# Minibinder design against UreF

The target was the urease accessory protein UreF from Myxococcota, possibly a single domain of it.

Target sequence: MSAVFRLLQLASPTLPVGGFSYSRGLETAVERGWVVDEAGAQSWIAGLLASNTARLDAPLALRVHRAIARGDGGEVRRWVELTQATRETAELAAESEAMGGALARWMVGLALASREEVAPVRRCHLAAFALAALRLGLDEASTLRAFVWTQLEAATAAAVKLVPLGQTDGQRILLQTGNDLEALCRTAALIQDDDIGALTLGLSLASAWHETQYSRLFRS

Starting binder: MSKKERLRELQRRREEVLERIYREVLEEDVKSVDDMYRFMAEDEENVRLQEEIHEIRKEMLRAVR

This is the structural model for those sequences.
């Protein structure tokens, strides 16, 4: 099977790769009047992709992919531990764990990996994604493309629902922001270990606001 | 205090700073997402906390070597 079809499989919206963190952060942005239309949604999505995706999550996924390819289980564990520490809130950590579990079950159910092989990555979404990409035969470049696309698609689907937008508006966001994805992949591929996670402002703001609202509602 | 505990403490404090920034954004009637990011990037306390958080993340990476 050609790499393009395996990439399409991994990037499919039917996989459990969309995150609640994007929808909940955007929900807060909509409630606060920061995002009211397609242009605002596109700016929000582009900002998250350029910061959190390109400078944190995609570089981390790439590091896990490399470590698995080298057969270095200790390195995989260290990158997973660092990734878990970068989840700035309990909610983001829980989402990463749930999505990682879903991908692990998906791989085992399709005989792409054994239960033993998914154990190191099953509690970390981007690490499970990296294993899935490797087991589908994707190289680093294709893995980055698949990862970045899934983030764009998930964020756009959330915007269509939450702002709300029309379906054509959402397709316009995919088309226009899609023009920037190769540059985002290049950023992710070139970032040095010490620069991973620097200046990731968008997702942390959205998550911080969501967790604050949730905690206040349930404390009383 | 462990590095994980220190990181969570810094993240909690950053939540308070982000809340303040958000109130400033509302008071200035800022409607652009780009202007919101500018407020965040120009706030000295937010930048300082992000830098501290980033240094702890780098220390965690070095410690596994």
């Amino acid at each position: 099977m050609s790499a393009v079809f395996r990439l399409l499989q991994l990037a499919s919206p039917t996989l459990p790769v969309g995150g609640f963190s994007y929808s909940r952060g955007l929900e807060t942005a909509v409630e606060r009047g920061w995002v009211v239309d397609e242009a605002g949604a596109q700016s929000w999505i582009a900002g998250l992709l350029a910061s959190n995706t390109a400078r944190l999550d995609a570089p981390l996924a790439l590091r896990v992919h490399r470590a698995i390819a080298r057969g270095d289980g200790g390195e995989v564990r260290r990158w997973v531990e660092l990734t878990q520490a970068t989840r700035e809130t309990a909610e983001l950590a829980a989402e990463s764990e749930a999505m990682g579990g879903a991908l692990a079950r998906w791989m085992v159910g399709l005989a792409l990996a054994s239960r033993e092989e998914v154990a190191p990555v099953r509690r970390c979404h981007l690490a499970a994604f990296a294993l899935a990409a490797l087991r589908l035969g994707l190289d680093e470049a294709s893995t980055l493309r698949a990862f970045v696309w899934t983030q764009l698609e998930a964020a756009t689907a959330a915007a269509v629902k939450l702002v709300p937008l029309g379906q054509t508006d959402g397709q316009r966001i995919l088309l226009q922001t899609g023009n920037d994805l190769e540059a985002l992949c290049r950023t992710a591929a070139l970032i040095q270990d010490d620069d991973i996670g620097a200046l990731t402002l968008g997702l942390s703001l959205a998550s911080a606001w969501h967790e604050t609202q949730y905690s206040r509602l349930f404390r009383s | 205090m462990s590095k994980k505990e220190r990181l969570r403490e810094l993240q909690r404090r950053r939540e308070e700073v982000l809340e303040r920034i958000y109130r400033e954004v509302l008071e200035e009637d800022v409607k652009s997402v780009d202007d919101m990011y500018r407020f965040m990037a120009e706030d000295e306390e937010n930048v300082r906390l992000q830098e501290e958080i980033h240094e702890i993340r780098k220390e965690m990476l070095r410690a596994v070597r």

All structures here were predicted, and each effect on binding was a computational judgment from a model's rating of the interface, not a measurement.

## Around target W34

The first variant, V33L in binder helix 2, scored level with the starting design and was not kept. Valine had rested against target W34, and the longer leucine also reached W44. Binder Y22 lost its own contact with W34, however, which may have offset the extra packing.

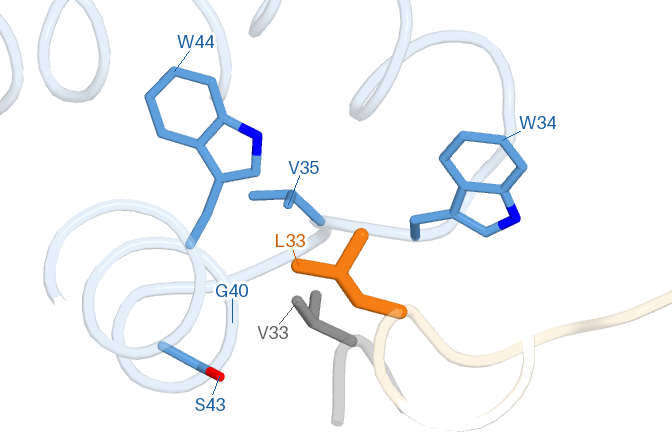
Binder V33L near target W34 and W44, with the old side chain gray, the new one orange and target residues blue. Only one of the repeated predictions is pictured each time, with dashes for its possible hydrogen bonds; a bond that most other predictions lack is treated as absent in the text.

With E19A and Y22F together in helix 1, the modelled interface was about unchanged, so neither was retained. Binder E19 had only grazed target T212, and alanine made no lasting contact. F22 still lay against target W34 and W209 but gave up the tyrosine's packing and hydrogen bond with R32, suggesting that the hydroxyl was dispensable at this stage.

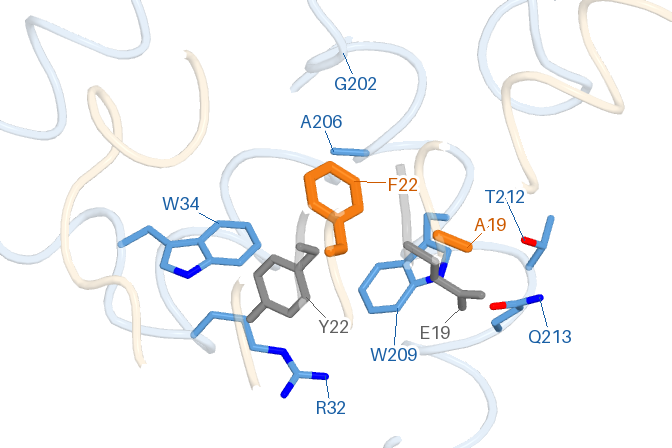
Binder Y22F and E19A with target R32, W34, W209 and T212.

## Helix 3 beside target W79 and D194

R62Y in helix 3 made no appreciable difference to the score and was set aside. The arginine had hardly reached target D194, whereas tyrosine leaned on it and formed a hydrogen bond. A polar bond at the rim may gain little over bonding to water.

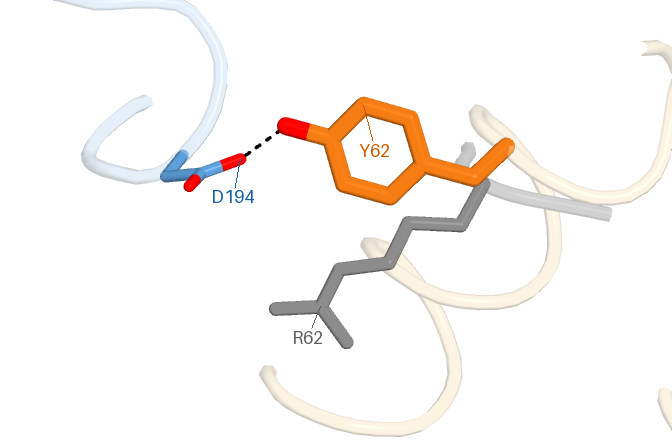
Binder R62Y beside target D194.

The modelled interface improved with L26K and V64I, and this variant became the best design so far. In the loop after helix 1, L26 had brushed target R32, while lysine held no stable contact. Near the end of helix 3, V64 had packed against target R78 and bonded to it through the backbone; isoleucine lacked that bond but spread across R78, W79 and L82. Fuller coverage of this largely nonpolar patch was a plausible cause, though neither substitution was tested alone.

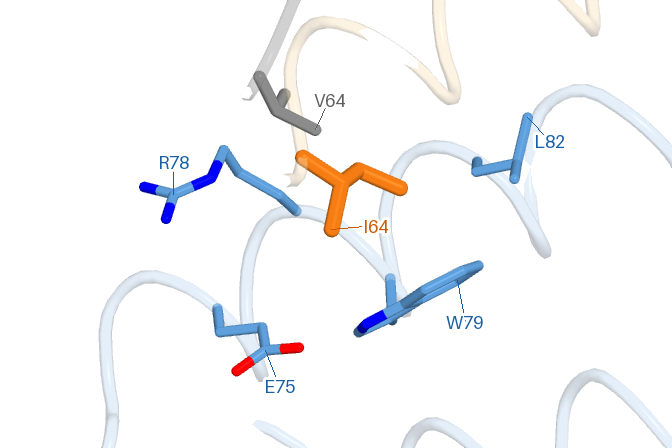
Binder V64I with target R78, W79 and L82, the old binder superposed on the new pose.

L61V, one helical turn earlier, scored far above the best design so far and was carried forward. Valine kept the leucine's contacts with target W79 and L82 and added D193, while binder R57 settled against target G197 and lost its salt bridge to E88. Leucine had also touched D193 in the starting design, so that contact hardly explained the gain. The shorter side chain may have let the helix seat better.

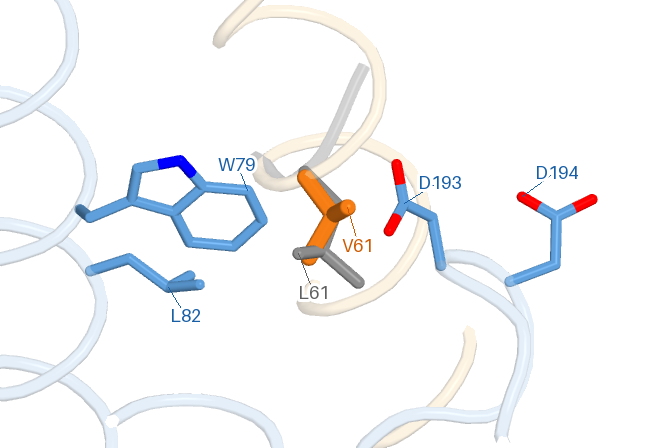
Binder L61V among target W79, L82, D193 and D194.

## Helices 2 and 3 along target residues 194–206

Y37Q in helix 2 scored about the same as the best design so far and was dropped. The pose shifted, and the tyrosine's contact with target L205 gave way to one between glutamine and L201. An aromatic ring did not appear essential here in this pose.

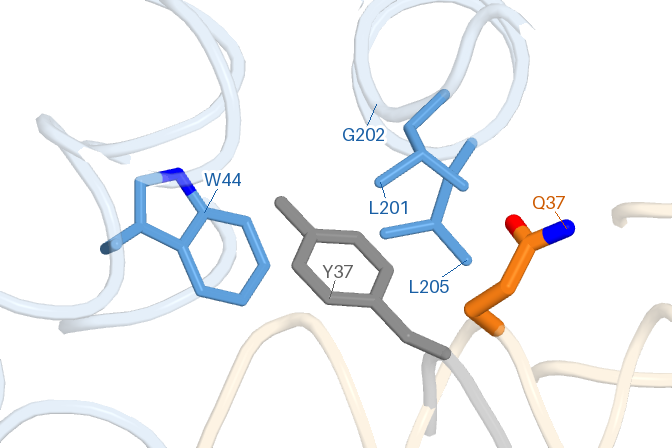
Binder Y37Q with target L201 and L205.

Combining H54N with V61L in helix 3 made the modelled interface deteriorate sharply, and both were discarded. Binder H54 had hydrogen-bonded to the backbone of target D194 and packed against D195 and A198; asparagine made only a bond to the A198 backbone. Leucine touched everything valine had, plus D194, but the pose moved and binder K58 and R62 both let go of D194. The result agreed with the earlier preference for valine at 61, leaving the share of H54N uncertain.

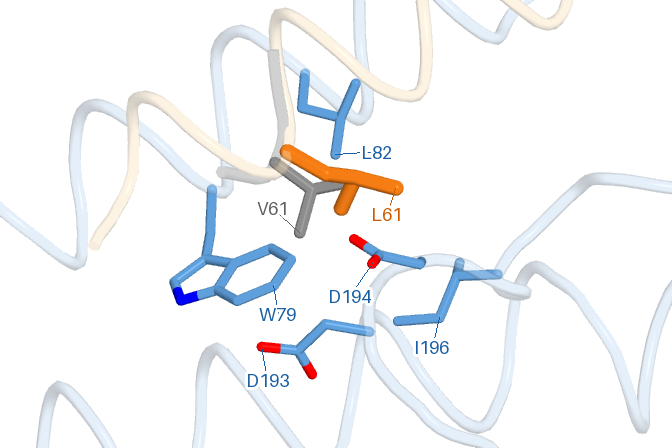
Binder V61L with target W79, L82, D193 and D194.

A variant carrying M36F in helix 2 and Q50D in helix 3 scored above the best design so far and replaced it. Methionine had touched target W34 and W209, whereas the phenylalanine ring met W34, W44 and A206. Q50 had only skimmed target L199 and L201, but aspartate, a good partner for backbone NH groups, packed against L201 and hydrogen-bonded to its backbone. The pose also shifted, bringing helix 1 onto target G202, L205 and A206. Either substitution, or the new seating, could have been responsible.

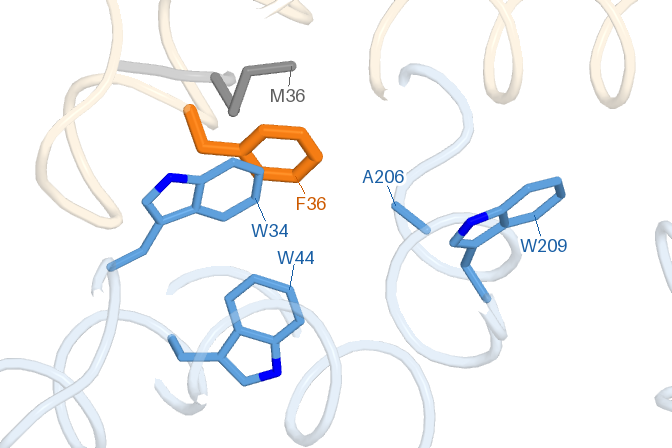
Binder M36F among target W34, W44, A206 and W209.

## Helix 1 from target A85 to W209

R8L in helix 1 scored below the best design so far and was not adopted. The arginine had no consistent target contact, and leucine only just reached target A85. Farther away, binder R57 lost a hydrogen bond to the target I196 backbone and binder V61 came off target L82. The local contacts did not explain the decline.

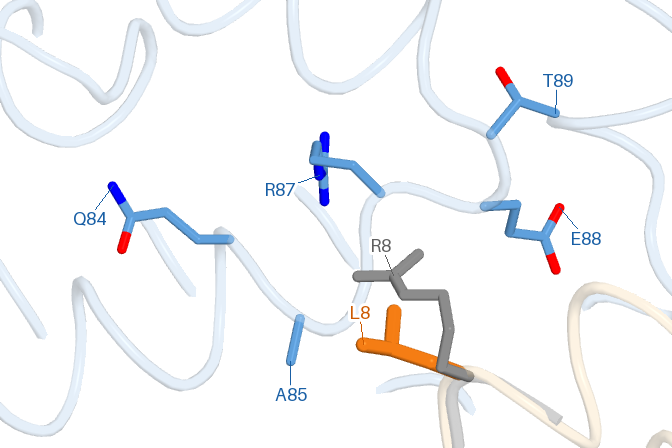
Binder R8L near target Q84, A85 and R87.

The modelled interface deteriorated greatly with R14F, so arginine stayed. It had formed a salt bridge with target E88 while lying against G202 and L205. Phenylalanine touched only L201, and binder E15 and L18 lost packing too. Binder R57 took over the bridge to E88 without rescuing the score, suggesting that position 14 needed arginine's shape and reach as well as its charge.

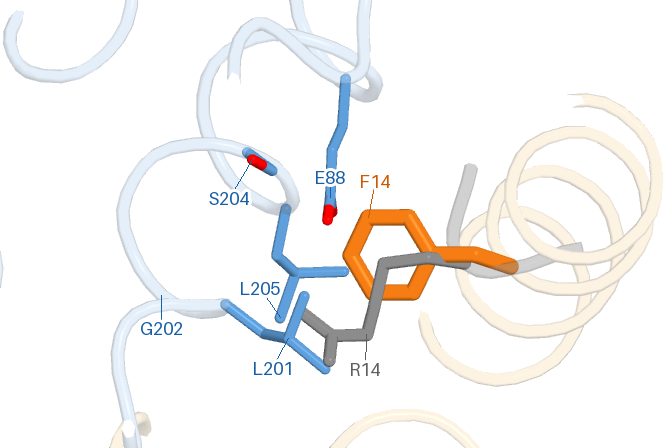
Binder R14F with target E88, L201, G202 and L205.

K4L and L18F, both in helix 1, together improved the modelled interface and gave a new best design so far. Position 4 traded a salt bridge with target E81 for nonpolar contact with A85. F18 kept the leucine's contacts with target L205, A206 and W209 and added G202, whose lack of a side chain can leave room for a ring. Binder R8 also began hydrogen-bonding to the backbone of target Q84 and A85. The gain could not be assigned to either substitution alone.

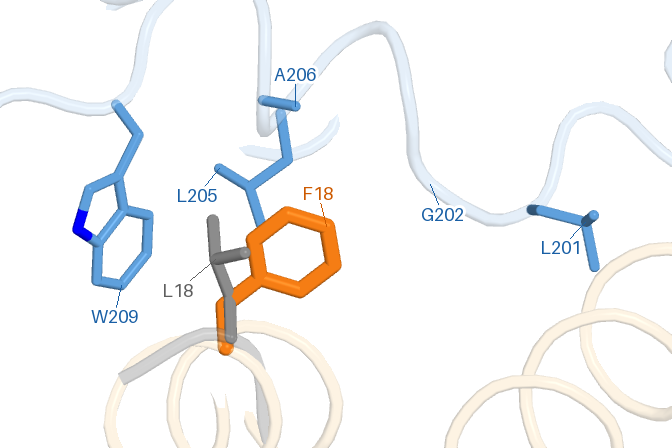
Binder L18F with target G202, L205, A206 and W209.

## Contacts at target W44, D194 and L82

The pair V33A and K58N scored below the best design so far and was rejected. In helix 2, V33 had by now come to contact target W34, G40, S43 and W44, with a backbone-to-backbone hydrogen bond to W34; alanine retained only S43 and W44. In helix 3, N58 touched target D194 as lysine had and added a bond to its backbone, but removed a positive charge beside that acid. Thinner packing at 33 and the lost charge were both possible causes.

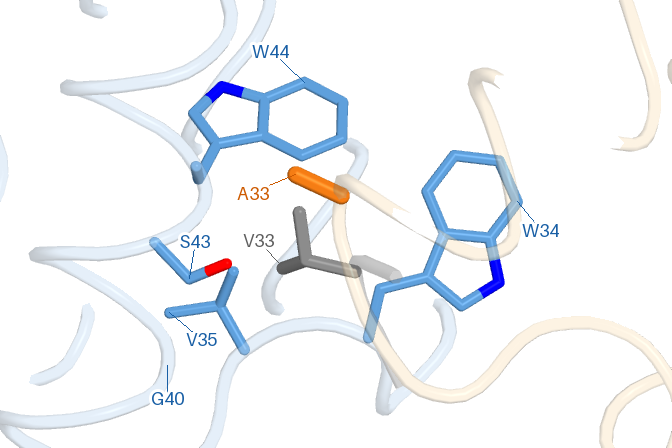
Binder V33A with target W34, G40, S43 and W44.

The score held roughly steady with M60L in helix 3, and methionine was retained. Both side chains rested on target L82, so either nonpolar residue seemed adequate. Binder L4 and R8 lost contacts around target Q84 and A85 at no evident cost.

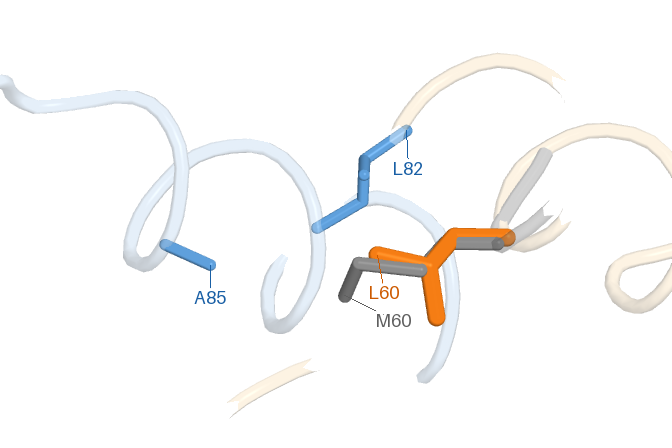
Binder M60L near target L82 and A85.

## Around target L205 and the 84–89 stretch

Changing helix 1 by E15F and F18W caused a large deterioration in the modelled interface, and the variant was abandoned. Binder E15 had touched target T89 and hydrogen-bonded to Y214, whereas F15 met only A208. W18 contacted target L201, S204 and L205, giving up G202, A206 and W209, and binder R14 and E19 lost packing as well. Tryptophan may have been too bulky for the site, although the lost polar bond at 15 could also have mattered.

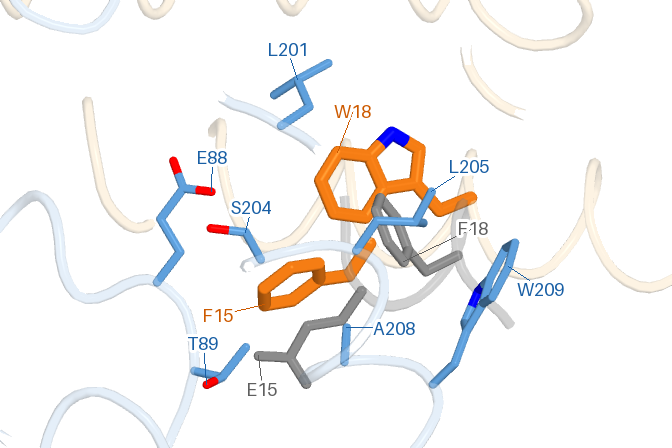
Binder F18W and E15F with target T89, L201, L205, A208 and W209.

F18H with R65E scored far below the best design so far, and neither was kept. The smaller, more polar histidine held only target L205 out of the nonpolar site that phenylalanine had filled. At the binder's C-terminus, R65 had formed salt bridges with target E75 and D193, despite lying near R70. Glutamate lost both and put a negative charge close to D193. Each change offered a plausible penalty.

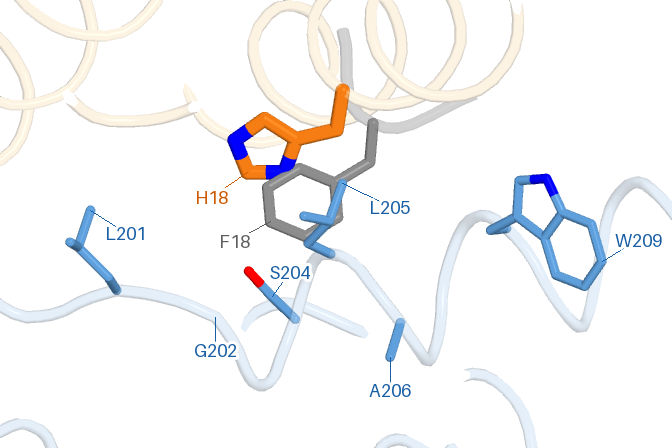
Binder F18H with target G202, L205, A206 and W209.

For Q11R in helix 1 and K58V in helix 3, the modelled interface deteriorated markedly, and the pair was left out. R11 still touched target E88 but formed no salt bridge, and it lost the glutamine's hydrogen bond to the A85 backbone. Binder R8 also came away from target Q84 and A85. V58 kept the contact with target D194 without lysine's complementary charge. The two effects could not be separated.

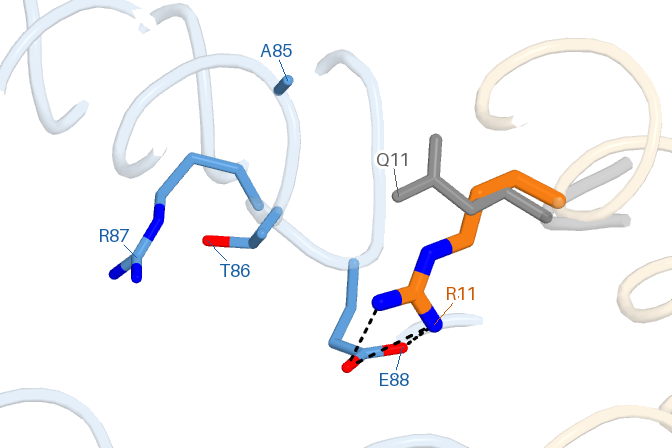
Binder Q11R with target A85, T86, R87 and E88.

R57W in helix 3, paired with R65Y at the C-terminus, scored below the best design so far and was not taken forward. Tryptophan preserved the packing against target T86 and G197 and added L56, but lost the arginine's hydrogen bonds to the I196 and G197 backbone. Y65 lay against target E75, W79 and D193, with a hydrogen bond to D193 in place of the two salt bridges. Binder L4 and R8 also lost contacts. Added aromatic packing apparently did not make up for these losses.

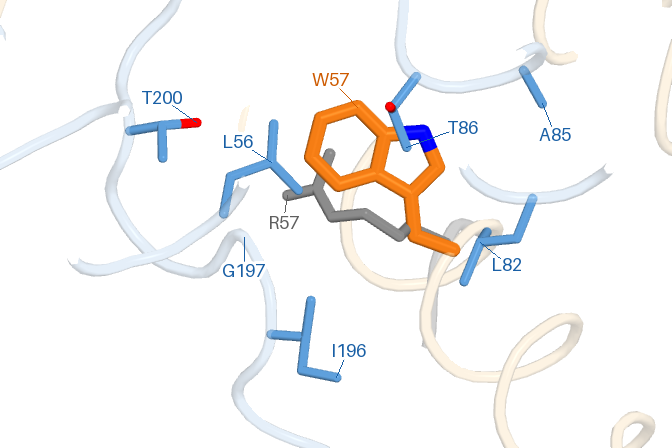
Binder R57W with target L56, T86, I196 and G197.

## What UreF wants from a binder

The overall best design carried K4L, L18F, L26K, M36F, Q50D, L61V and V64I. It scored far above the start, and its interface was predicted with confidence.

Final binder: MSKLERLRELQRRREEVFERIYREVKEEDVKSVDDFYRFMAEDEENVRLDEEIHEIRKEMVRAIR

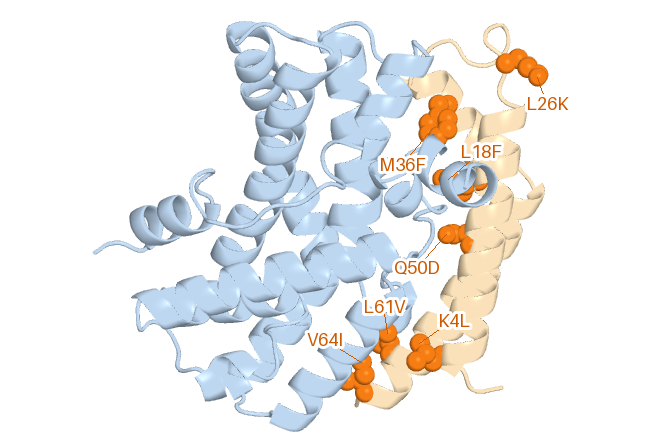
The final complex, with the target pale blue, the binder pale orange and side chains that differ from the start shown as orange spheres.

The clearest single-substitution evidence concerned binder positions 61 and 14. The predictions favored a compact valine at 61, against target W79 and L82, and an arginine at 14 that bridged to target E88 while lying along G202 and L205.

Support for other positions came mostly from paired substitutions and was less certain. The predictions favored fitted nonpolar side chains: binder F18 over target G202, A206 and W209, binder F36 and V33 against target W34 and W44, and binder I64 beside target W79. Where the target exposed backbone, they favored hydrogen-bonding partners: binder Q11 at target A85, D50 at L201, H54 at D194 and R57 at I196 and G197. Positive charge at binder 58 and 65 appeared to suit the target's acidic E75, D193 and D194. Binder positions 19, 22, 37, 60 and 62 tolerated the changes tried.

The predictions argued against leucine at binder 8 or 61 and phenylalanine at 14. More tentatively, they disfavored tryptophan or histidine at 18, alanine at 33, an acid at 65, and aromatic replacements for the polar contacts at 15, 57 and 65.